# Substitutions in a nanobody designed against CheW

The target was the chemotaxis protein CheW from Betaproteobacteria: MTSNRAVNEEHESRAERANRNEHGKPQKARHCVTFELVDEVFAIEIHHIREIIEYEGVTTVPLMPAFLRGIINLRGSVVPVIDLSVRFGRPPTAIKPTTCIAILSLGNGQGTDYTDIGVMLDSVREVVEIPESDIDPAPSLGSRMRDDFINGITTVSGRFAIILDVTQVLLIEELGELAEIQLSGMSSMSAG

The starting binder was a 122-residue nanobody, numbered here sequentially along its chain: QVQLQESGGGLVQPGGSLRLSCSASGSLSDFFYVGWYRQALGKQRELVANIIYDVNTFYIDSVKGRFTISRDNAKNMVYLQMNSLKPEDTAVYFCNARPIIRRRNDDGDDYWGQGTQVTVSS

Here is the predicted structure of the unmutated complex.
Amino acid sequence: MTSNRAVNEEHESRAERANRNEHGKPQKARHCVTFELVDEVFAIEIHHIREIIEYEGVTTVPLMPAFLRGIINLRGSVVPVIDLSVRFGRPPTAIKPTTCIAILSLGNGQGTDYTDIGVMLDSVREVVEIPESDIDPAPSLGSRMRDDFINGITTVSGRFAIILDVTQVLLIEELGELAEIQLSGMSSMSAG
Amino acid sequence: QVQLQESGGGLVQPGGSLRLSCSASGSLSDFFYVGWYRQALGKQRELVANIIYDVNTFYIDSVKGRFTISRDNAKNMVYLQMNSLKPEDTAVYFCNARPIIRRRNDDGDDYWGQGTQVTVSS
């Protein structure tokens, strides 16, 4: 442990100096928005976030997966809204005066194809800069949440915060397949 | 209250450059989102670029690689460096700032500047 740590620290220190000199900025921190779901604190890296809006309701869509709370019209575009608690296998999110929707822009691996997906938050806590040295590997949370949903764990303002891998939590192919199945079912019902 | 004022517009030939500035009378550090919009004659105002906090930048496709947004919270300034300008970039450019949470489909919480004209003409 100690010798591996010392070697890694020395190597990283040299790479950090070279990287700093070439780029002019250190690359040692993540910028996140922290938020609550029930009694737990989570974080999403800012580079995924397009905007955060107040919750003003959603249009429910019958026969959709339980984690799809509904859809909204955002400046003429239809955006699905995901209930993260349900995505994590928990009861649906209760609506509060602090409830909001974070609109995330996620790629599907095709370069120019980005999809906007909303996620419900119980409340936004703060915008923080989290040093990489303060981010620990996730402990085993498998009984509570899939390990691939977690990028790391840290402490923010005295609370443990789980840094989410939103590209795994909101796997676009999976969401698209479920939405397509739902739309096919709705078309059959409408035609009947 | 925050008041925004743009400057740096003008007439430039195709291929030229301009640097737009947006001065805030209050603290920009209170705003999560700042950005630049433009409105060409007879068209609706459109987003050009934004910067969230001071890290995450977004650009529309037609300006990627040519325009660079930056933000200096200590000086209460937002900048738009526009290079390789084309006639289709001709528009009034507006500075915009908003809080971290806003109402859906409502710009009422946003602050806007008065605009500065950019004209790209041969």

The site lay mainly on the target's β-strands. The binder's third variable loop, CDR3, paired its backbone with target Ile52 and Glu54 and reached the stretch from target Ile72 to Arg75. CDR1 and CDR2 rested around target His31, Val127 and the helical Ile46.

All structures and outcomes below are predictions from a structural model and have not been verified by experiment. Each mutant was built from, and compared with, the best design at that point, called the parent.

1. For the p.Asn56His/p.Arg103Val mutant, predicted binding deteriorated sharply. In the parent, CDR2 Asn56 hydrogen-bonded to the backbone of target Ile46 and lay against target His47, while CDR3 Arg103 only grazed target Glu54 and Glu56. Histidine may have fitted poorly, and valine removed a positive charge near acidic residues, but the mutant could not be placed reliably enough to check either idea.

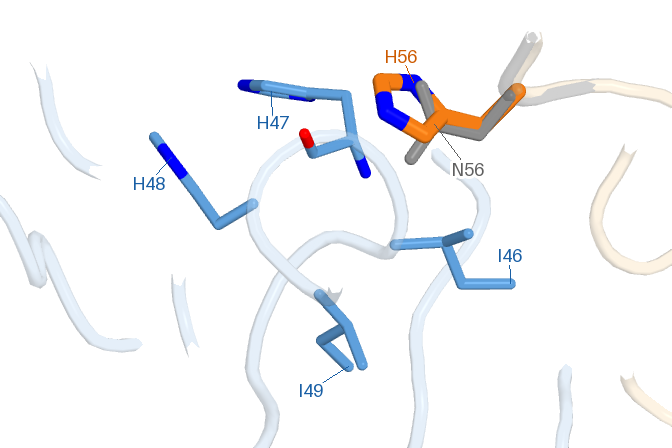
The p.Asn56His substitution near target Ile46 and His47, with the old side chain gray, the new one orange and target residues blue. The close-ups each come from a single predicted structure, whose polar contacts are dashed; the description keeps to bonds found in a majority of the models.

2. The predicted outcome of p.Tyr53Arg/p.Asn56Ser/p.Phe58Tyr was a large loss of binding. All three substitutions lay in CDR2, where Tyr53 had covered target His31, Ile46 and Val127, and Phe58 had brushed target Arg50. Arginine brought charge to a largely nonpolar patch, and serine may have been too short to keep the hydrogen bond of binder Asn56. No dependable complex emerged.

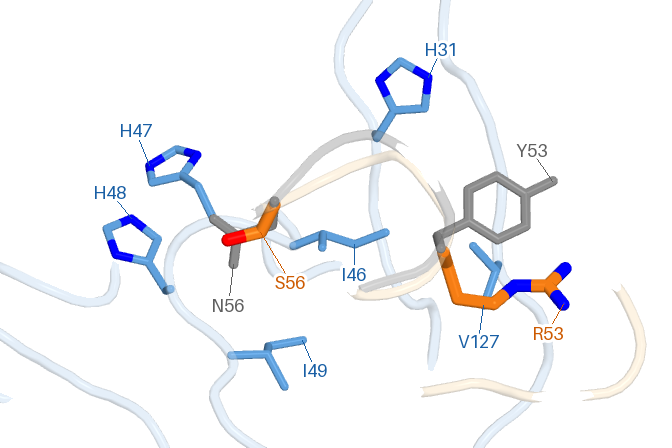
The p.Tyr53Arg/p.Asn56Ser substitutions beside target His31, Ile46, His47 and Val127.

3. The computed affinity conferred by p.Tyr53Phe/p.Asn56Thr/p.Phe58His trailed far behind the parent's. Phenylalanine kept the ring that had met target His31, Ile46 and Val127, while threonine replaced the amide bonded to the target backbone and histidine altered a marginal contact. Although this chemistry looked mild, the binder's position became uncertain, and no single substitution could be blamed.

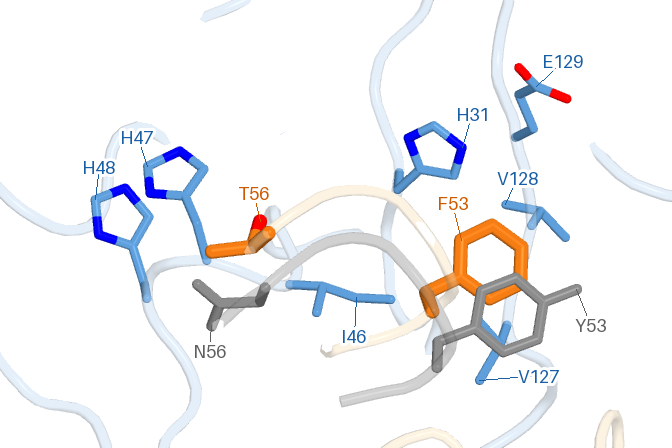
The p.Tyr53Phe/p.Asn56Thr substitutions with target His31, Ile46, His47 and Val127.

4. The binder carrying p.Arg98Leu/p.Ile101Met/p.Arg103Lys greatly underperformed the parent in modelled binding. Both CDR3 arginines had been peripheral, whereas binder Ile101 had nestled against target Ile53, Glu54 and Val124. Exchanging that branched side chain for flexible methionine was a plausible cause, though the model offered no trustworthy new contacts.

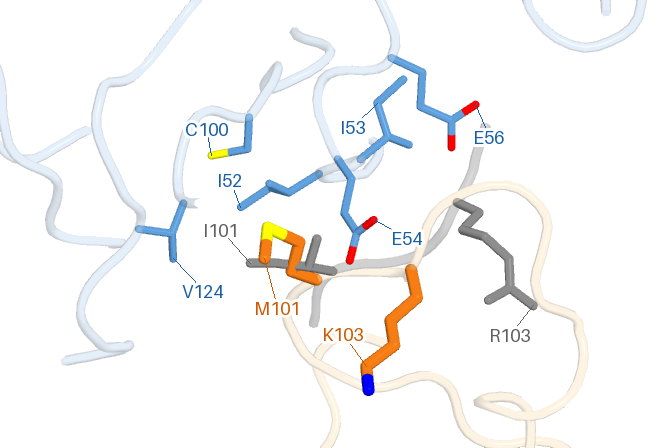
The p.Ile101Met/p.Arg103Lys substitutions near target Ile53, Glu54, Glu56 and Val124.

5. For the p.Ile100Trp/p.Arg103Val mutant, predicted affinity fell relative to the parent. CDR3 Ile100 had leaned on target Ile52, beside the backbone pairing. A bulky indole may have disturbed that arrangement, but the mutant had no well-defined placement, and the loss of binder Arg103 could also have mattered.

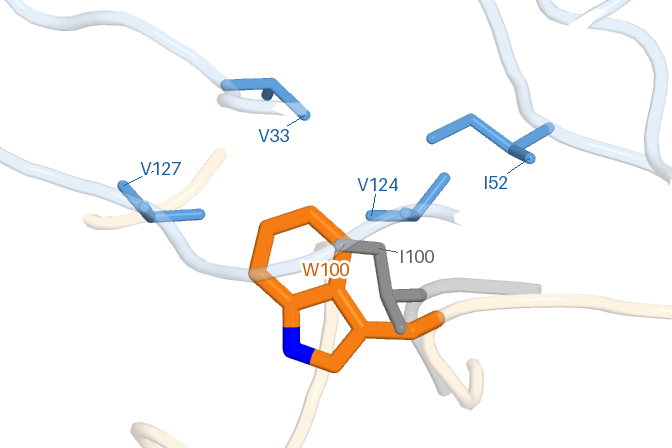
The p.Ile100Trp substitution among target Val33, Ile52, Val124 and Val127.

6. With p.Phe31Leu/p.Tyr53Gly/p.Asn56Pro, predicted binding improved. The binder shifted, and CDR1 Leu31 met target Val124 and Glu126, whereas phenylalanine had made no consistent contact. In CDR2, Gly53 gave up the tyrosine's packing, and Pro56 lost the asparagine's hydrogen bond and merely skimmed target His31. In exchange, binder Ile52 reached target Val127 and binder Val55 reached target Val128. Glycine and proline may have reshaped the loop to suit this strand, so neither Tyr53 nor Asn56 was indispensable to the binder. This mutant became the parent.

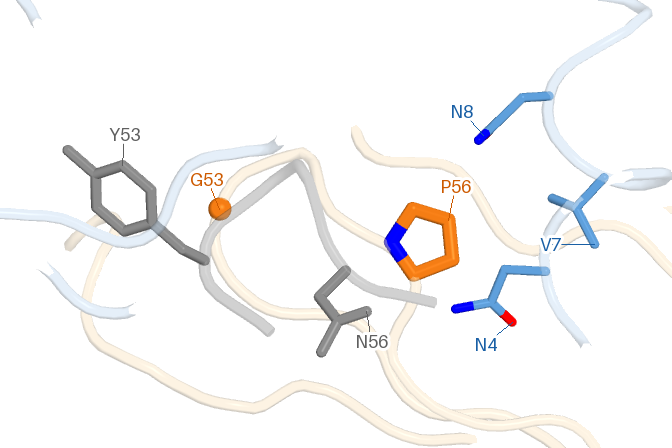
The p.Tyr53Gly/p.Asn56Pro substitutions, with target Asn4, Val7 and Asn8.

7. The outcome of p.Leu31Phe/p.Val55Thr/p.Tyr59Asn was a large loss in predicted binding. The reversion removed the leucine that had met target Val124 and Glu126. Threonine put a hydroxyl where binder Val55 had contacted target His31 and Val127 through Glu129, while binder Tyr59 had no lasting contact. Weaker hydrophobic packing was a reasonable guess, although the new complex was too uncertain to interpret.

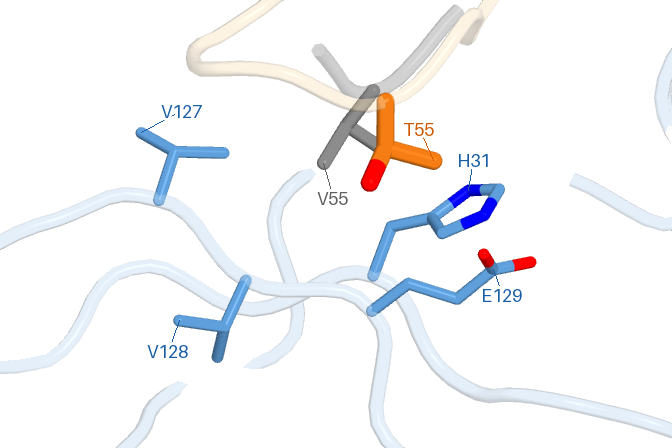
The p.Val55Thr substitution beside target His31, Val127, Val128 and Glu129.

8. The modelled affinity conferred by p.Thr57Ile/p.Ile100Leu exceeded the parent's. As the binder moved, CDR2 position 57 traded a glancing contact with target Ile46 for one with target His31. Binder Leu100 lay against target Ile52, just as isoleucine had. These contacts did not explain the gain. Both substitutions were carried forward in the new parent.

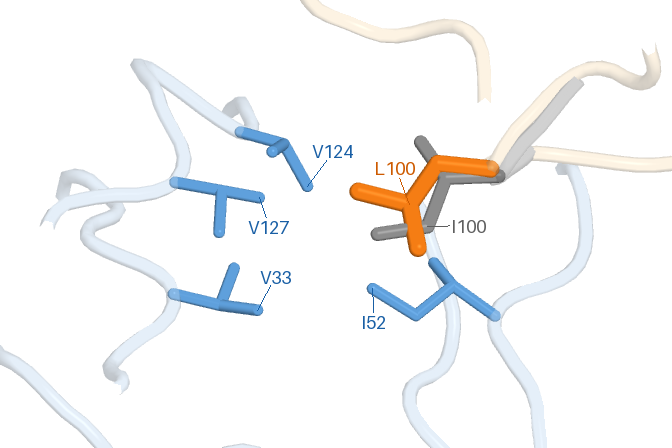
The p.Ile100Leu substitution with target Val33, Ile52, Val124 and Val127.

9. The binder carrying p.Phe32Asp/p.Tyr33Ile/p.Asp106Pro was predicted to bind far less well than the parent. Of these binder residues, only Tyr33 had touched the target, lightly at Ile46, and none of the replacements made a stable contact. In the shifted complex, the backbone of binder Pro56 hydrogen-bonded to target His31, but binder Leu31 left target Val124. The damage may have been indirect, through the shapes of CDR1 or CDR3.

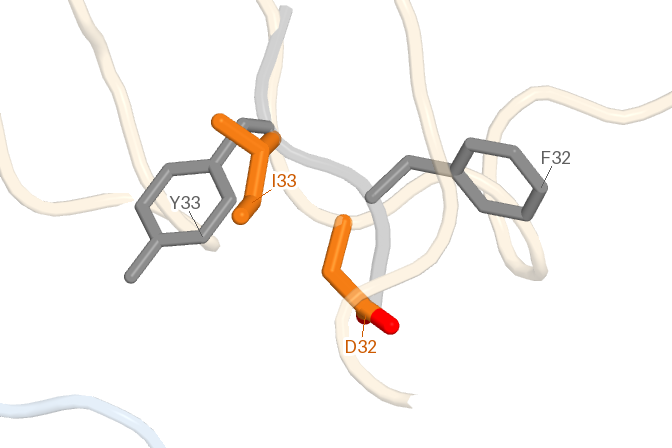
The p.Phe32Asp/p.Tyr33Ile substitutions, with no target residue near enough to draw.

10. For the p.Val55Ser/p.Leu100Phe mutant, computed affinity fell steeply. Binder Phe100 extended beyond target Ile52 to Val33, Val124 and Val127, but serine lost the valine's hold on target His31, Val127 and Val128. The binder repositioned, bringing its Phe32 and Ile52 onto target Ile46 and taking its Leu31 and Ile101 off target Val124. Broader packing at one position apparently could not offset losses elsewhere.

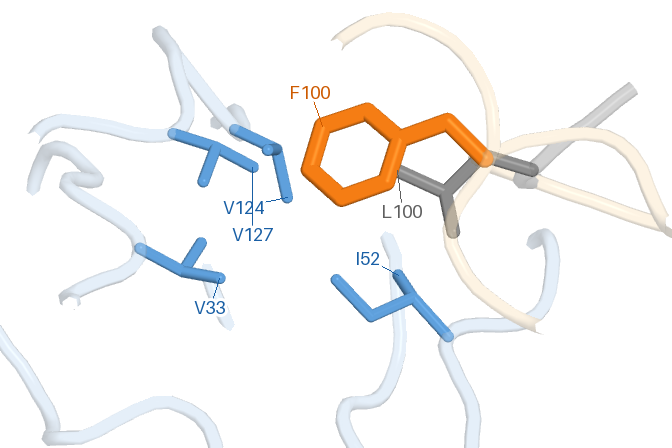
The p.Leu100Phe substitution among target Val33, Ile52, Val124 and Val127.

11. With p.Val55Asn/p.Leu100Trp, expected binding deteriorated greatly. Binder Asn55 retained target His31 but lost target Val127 and Val128, consistent with a polar amide suiting valines poorly. Despite its size, binder Trp100 gained no partner beyond target Ile52, and a shift brought the binder's own Ile52 against target Ile46.

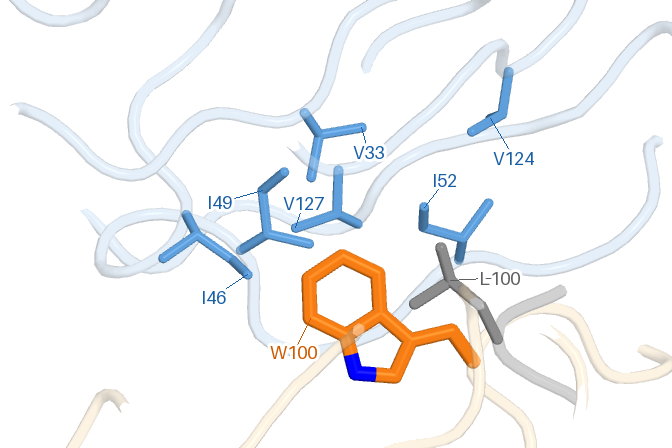
The p.Leu100Trp substitution near target Val33, Ile46, Ile52 and Val127.

12. The predicted outcome of p.Val55Phe/p.Ile101Ser was a severe loss of binding. Binder Ile101 had sat among target Ile52, Glu54, Cys100 and Val124, a surface that small, polar serine would probably cover poorly. Phenylalanine meanwhile added bulk where valine had fitted against target His31, Val127 and Val128. Either could explain why the model found no convincing arrangement.

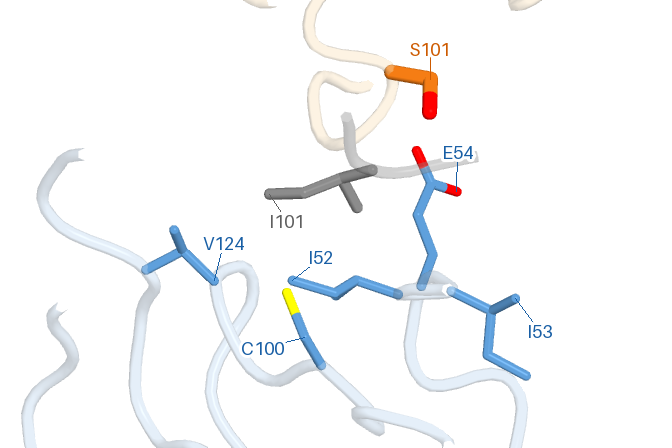
The p.Ile101Ser substitution beside target Ile52, Glu54, Cys100 and Val124.

13. The computed affinity conferred by p.Tyr33Ile/p.Pro56Ser/p.Ile101Val roughly equalled the parent's. Binder Val101 kept target Ile52, Glu54 and Val124 and exchanged target Cys100 for Ile53, suggesting that a smaller β-branched residue could serve. After a shift, binder Ser56 hydrogen-bonded to target His11 and His31, binder Ile57 and Phe58 also engaged target His11, and binder Ile33 grazed target Val7. These additions brought no net benefit, and the parent was retained.

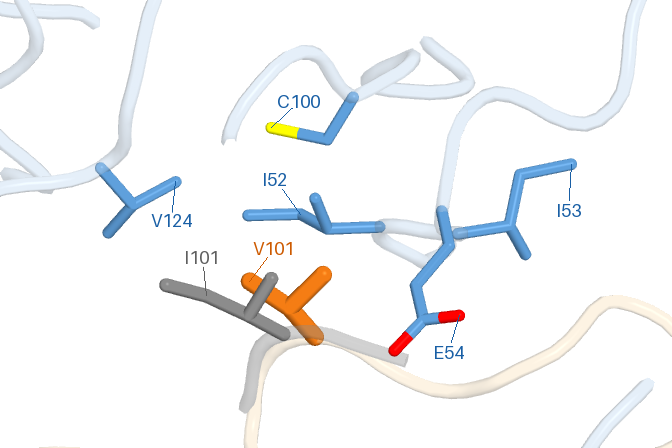
The p.Ile101Val substitution with target Ile52, Ile53, Glu54, Cys100 and Val124.

14. The binder carrying p.Leu31Tyr/p.Pro56Phe/p.Arg102Tyr fell far short of the parent in predicted binding. CDR3 Arg102 had paired with target Ile52 and Glu54 through backbone hydrogen bonds, which tyrosine could in principle also make. Aromatic rings likewise replaced the leucine on target Val124 and Glu126 and the proline near target His31. With no reliable structure for the mutant, the cause remained open.

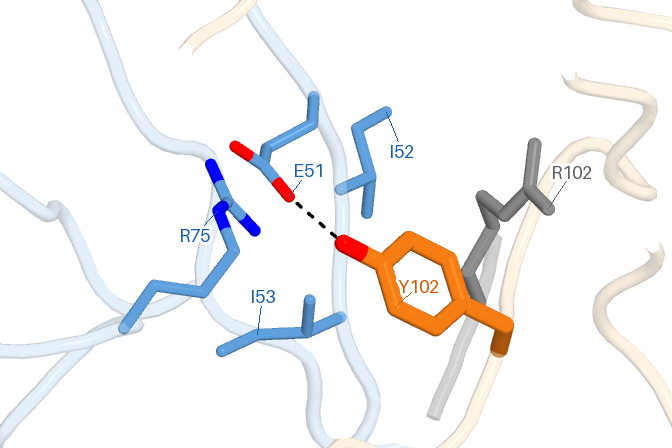
The p.Arg102Tyr substitution near target Glu51, Ile52, Ile53 and Arg75.

15. For the p.Val55Thr/p.Ile101Leu mutant, modelled affinity fell. Binder Thr55 kept only target His31, and binder Leu101 only target Ile52. Farther along CDR3, Arg104 lost its hydrogen bond to target Glu56, and Asn105 lost those to target Asn73 and Arg75. A new backbone bond from binder Leu100 to target Ile52, and packing of binder Ile52 on target Ile46, did not compensate. Because side-chain sizes hardly changed, polarity or branching probably mattered.

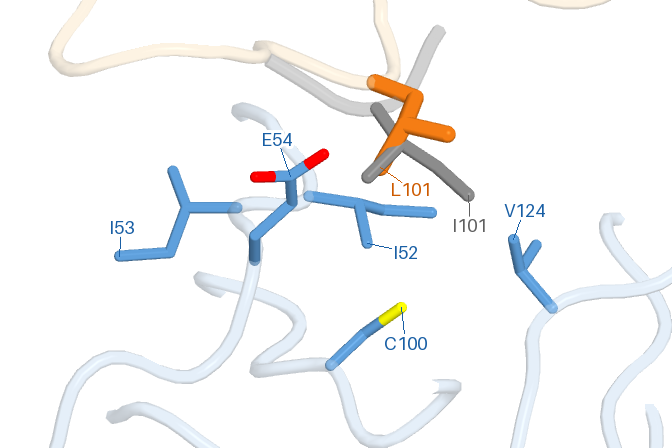
The p.Ile101Leu substitution beside target Ile52, Glu54, Cys100 and Val124.

16. With p.Ile52Met/p.Val55Tyr/p.Arg104Lys, predicted binding deteriorated sharply. Binder Arg104 had lain along target Ile53, Glu56 and Ile72, hydrogen-bonding to target Glu56 and the Gly57 backbone. Lysine scarcely reached target Glu56, and binder Asn105 lost its hydrogen bonds too. In the shifted complex, binder Met52 met target Ile46 instead of Val127, while binder Tyr55 preserved the valine's partners and added target Glu129. Loss of arginine's flat guanidinium group was thus a likely contributor.

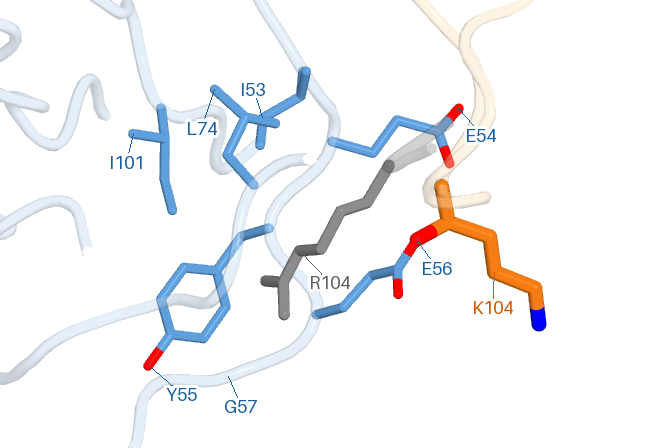
The p.Arg104Lys substitution with target Ile53, Glu56, Gly57 and Leu74.

17. The outcome of p.Tyr33Ile/p.Phe58Asn/p.Leu100Met was an improvement in predicted binding. The binder shifted, and its Met100 contacted target Val33 and Val127 as well as Ile52, the leucine's partner. Binder Ile33 lost the tyrosine's faint contact with target Ile46, and binder position 58 stayed disengaged. Flexible methionine may have adapted well to this hydrophobic patch, although its effect was not isolated. All three substitutions passed into the new parent.

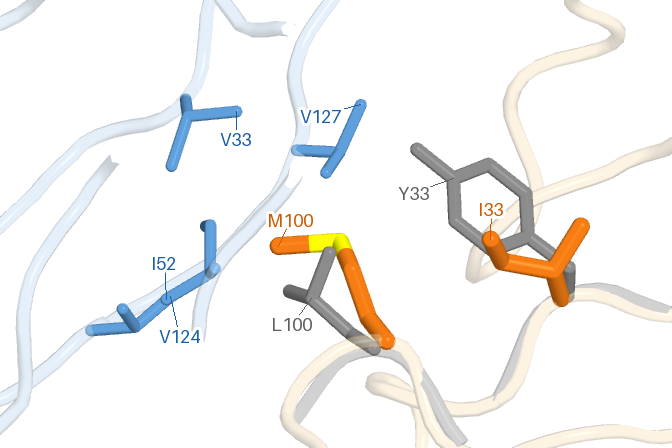
The p.Tyr33Ile/p.Leu100Met substitutions, with target Val33, Ile52, Val124 and Val127.

18. The expected affinity conferred by p.Pro56Tyr/p.Arg102Tyr/p.Arg103Val trailed the parent's by a wide margin. Binder Arg102 had paired with the target strand, binder Arg103 had brushed target Ile53, Glu54 and Glu56, and binder Pro56 had grazed target His31. Removing positive charges near glutamates, or releasing the proline's constraint on CDR2, might have hurt, but the mutant could not be positioned with confidence.

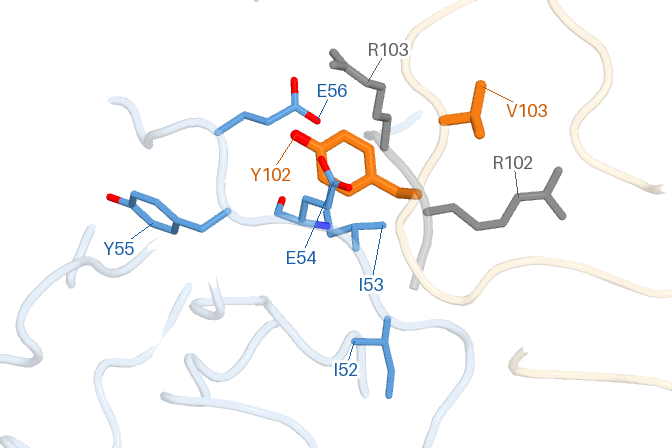
The p.Arg102Tyr/p.Arg103Val substitutions along target Ile52 through Glu56.

The best design overall was mutant 17, which carried p.Phe31Leu/p.Tyr33Ile/p.Tyr53Gly/p.Asn56Pro/p.Thr57Ile/p.Phe58Asn/p.Ile100Met relative to the start. Its interface was modelled confidently, and its predicted binding was far better than the starting binder's.

Its sequence was: QVQLQESGGGLVQPGGSLRLSCSASGSLSDLFIVGWYRQALGKQRELVANIIGDVPINYIDSVKGRFTISRDNAKNMVYLQMNSLKPEDTAVYFCNARPMIRRRNDDGDDYWGQGTQVTVSS

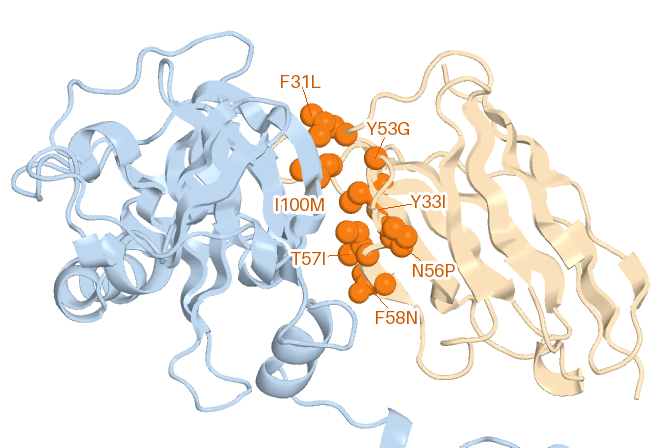
The whole final complex, with the target pale blue, the binder pale orange and side chains that differ from the start as orange spheres.

Against this target, the predictions favored a CDR3 laid along the strand from target Ile52 to Glu54. Binder Arg102 supplied the backbone pairing, while binder Arg104 and Asn105 hydrogen-bonded around target Glu56, Gly57, Asn73 and Arg75. Binder position 101 did best with a β-branched hydrophobic residue, isoleucine or perhaps valine. Position 100 suited a nonaromatic hydrophobic side chain, with methionine spanning target Val33, Ile52 and Val127. Alongside CDR3, the predictions favored aliphatic residues on the strand from target Val124 to Val128: binder Leu31, Ile52 and Val55, accompanied by Gly53 and Pro56 in CDR2.

The predictions disfavored mutants with polar or aromatic residues at binder position 55, aromatic rings at 100 or 102, serine, leucine or methionine at 101, or lysine at 104. Extra contacts did not help when established ones were broken in CDR3 or at binder Val55. Because every mutant combined substitutions, each of these preferences remained an inference.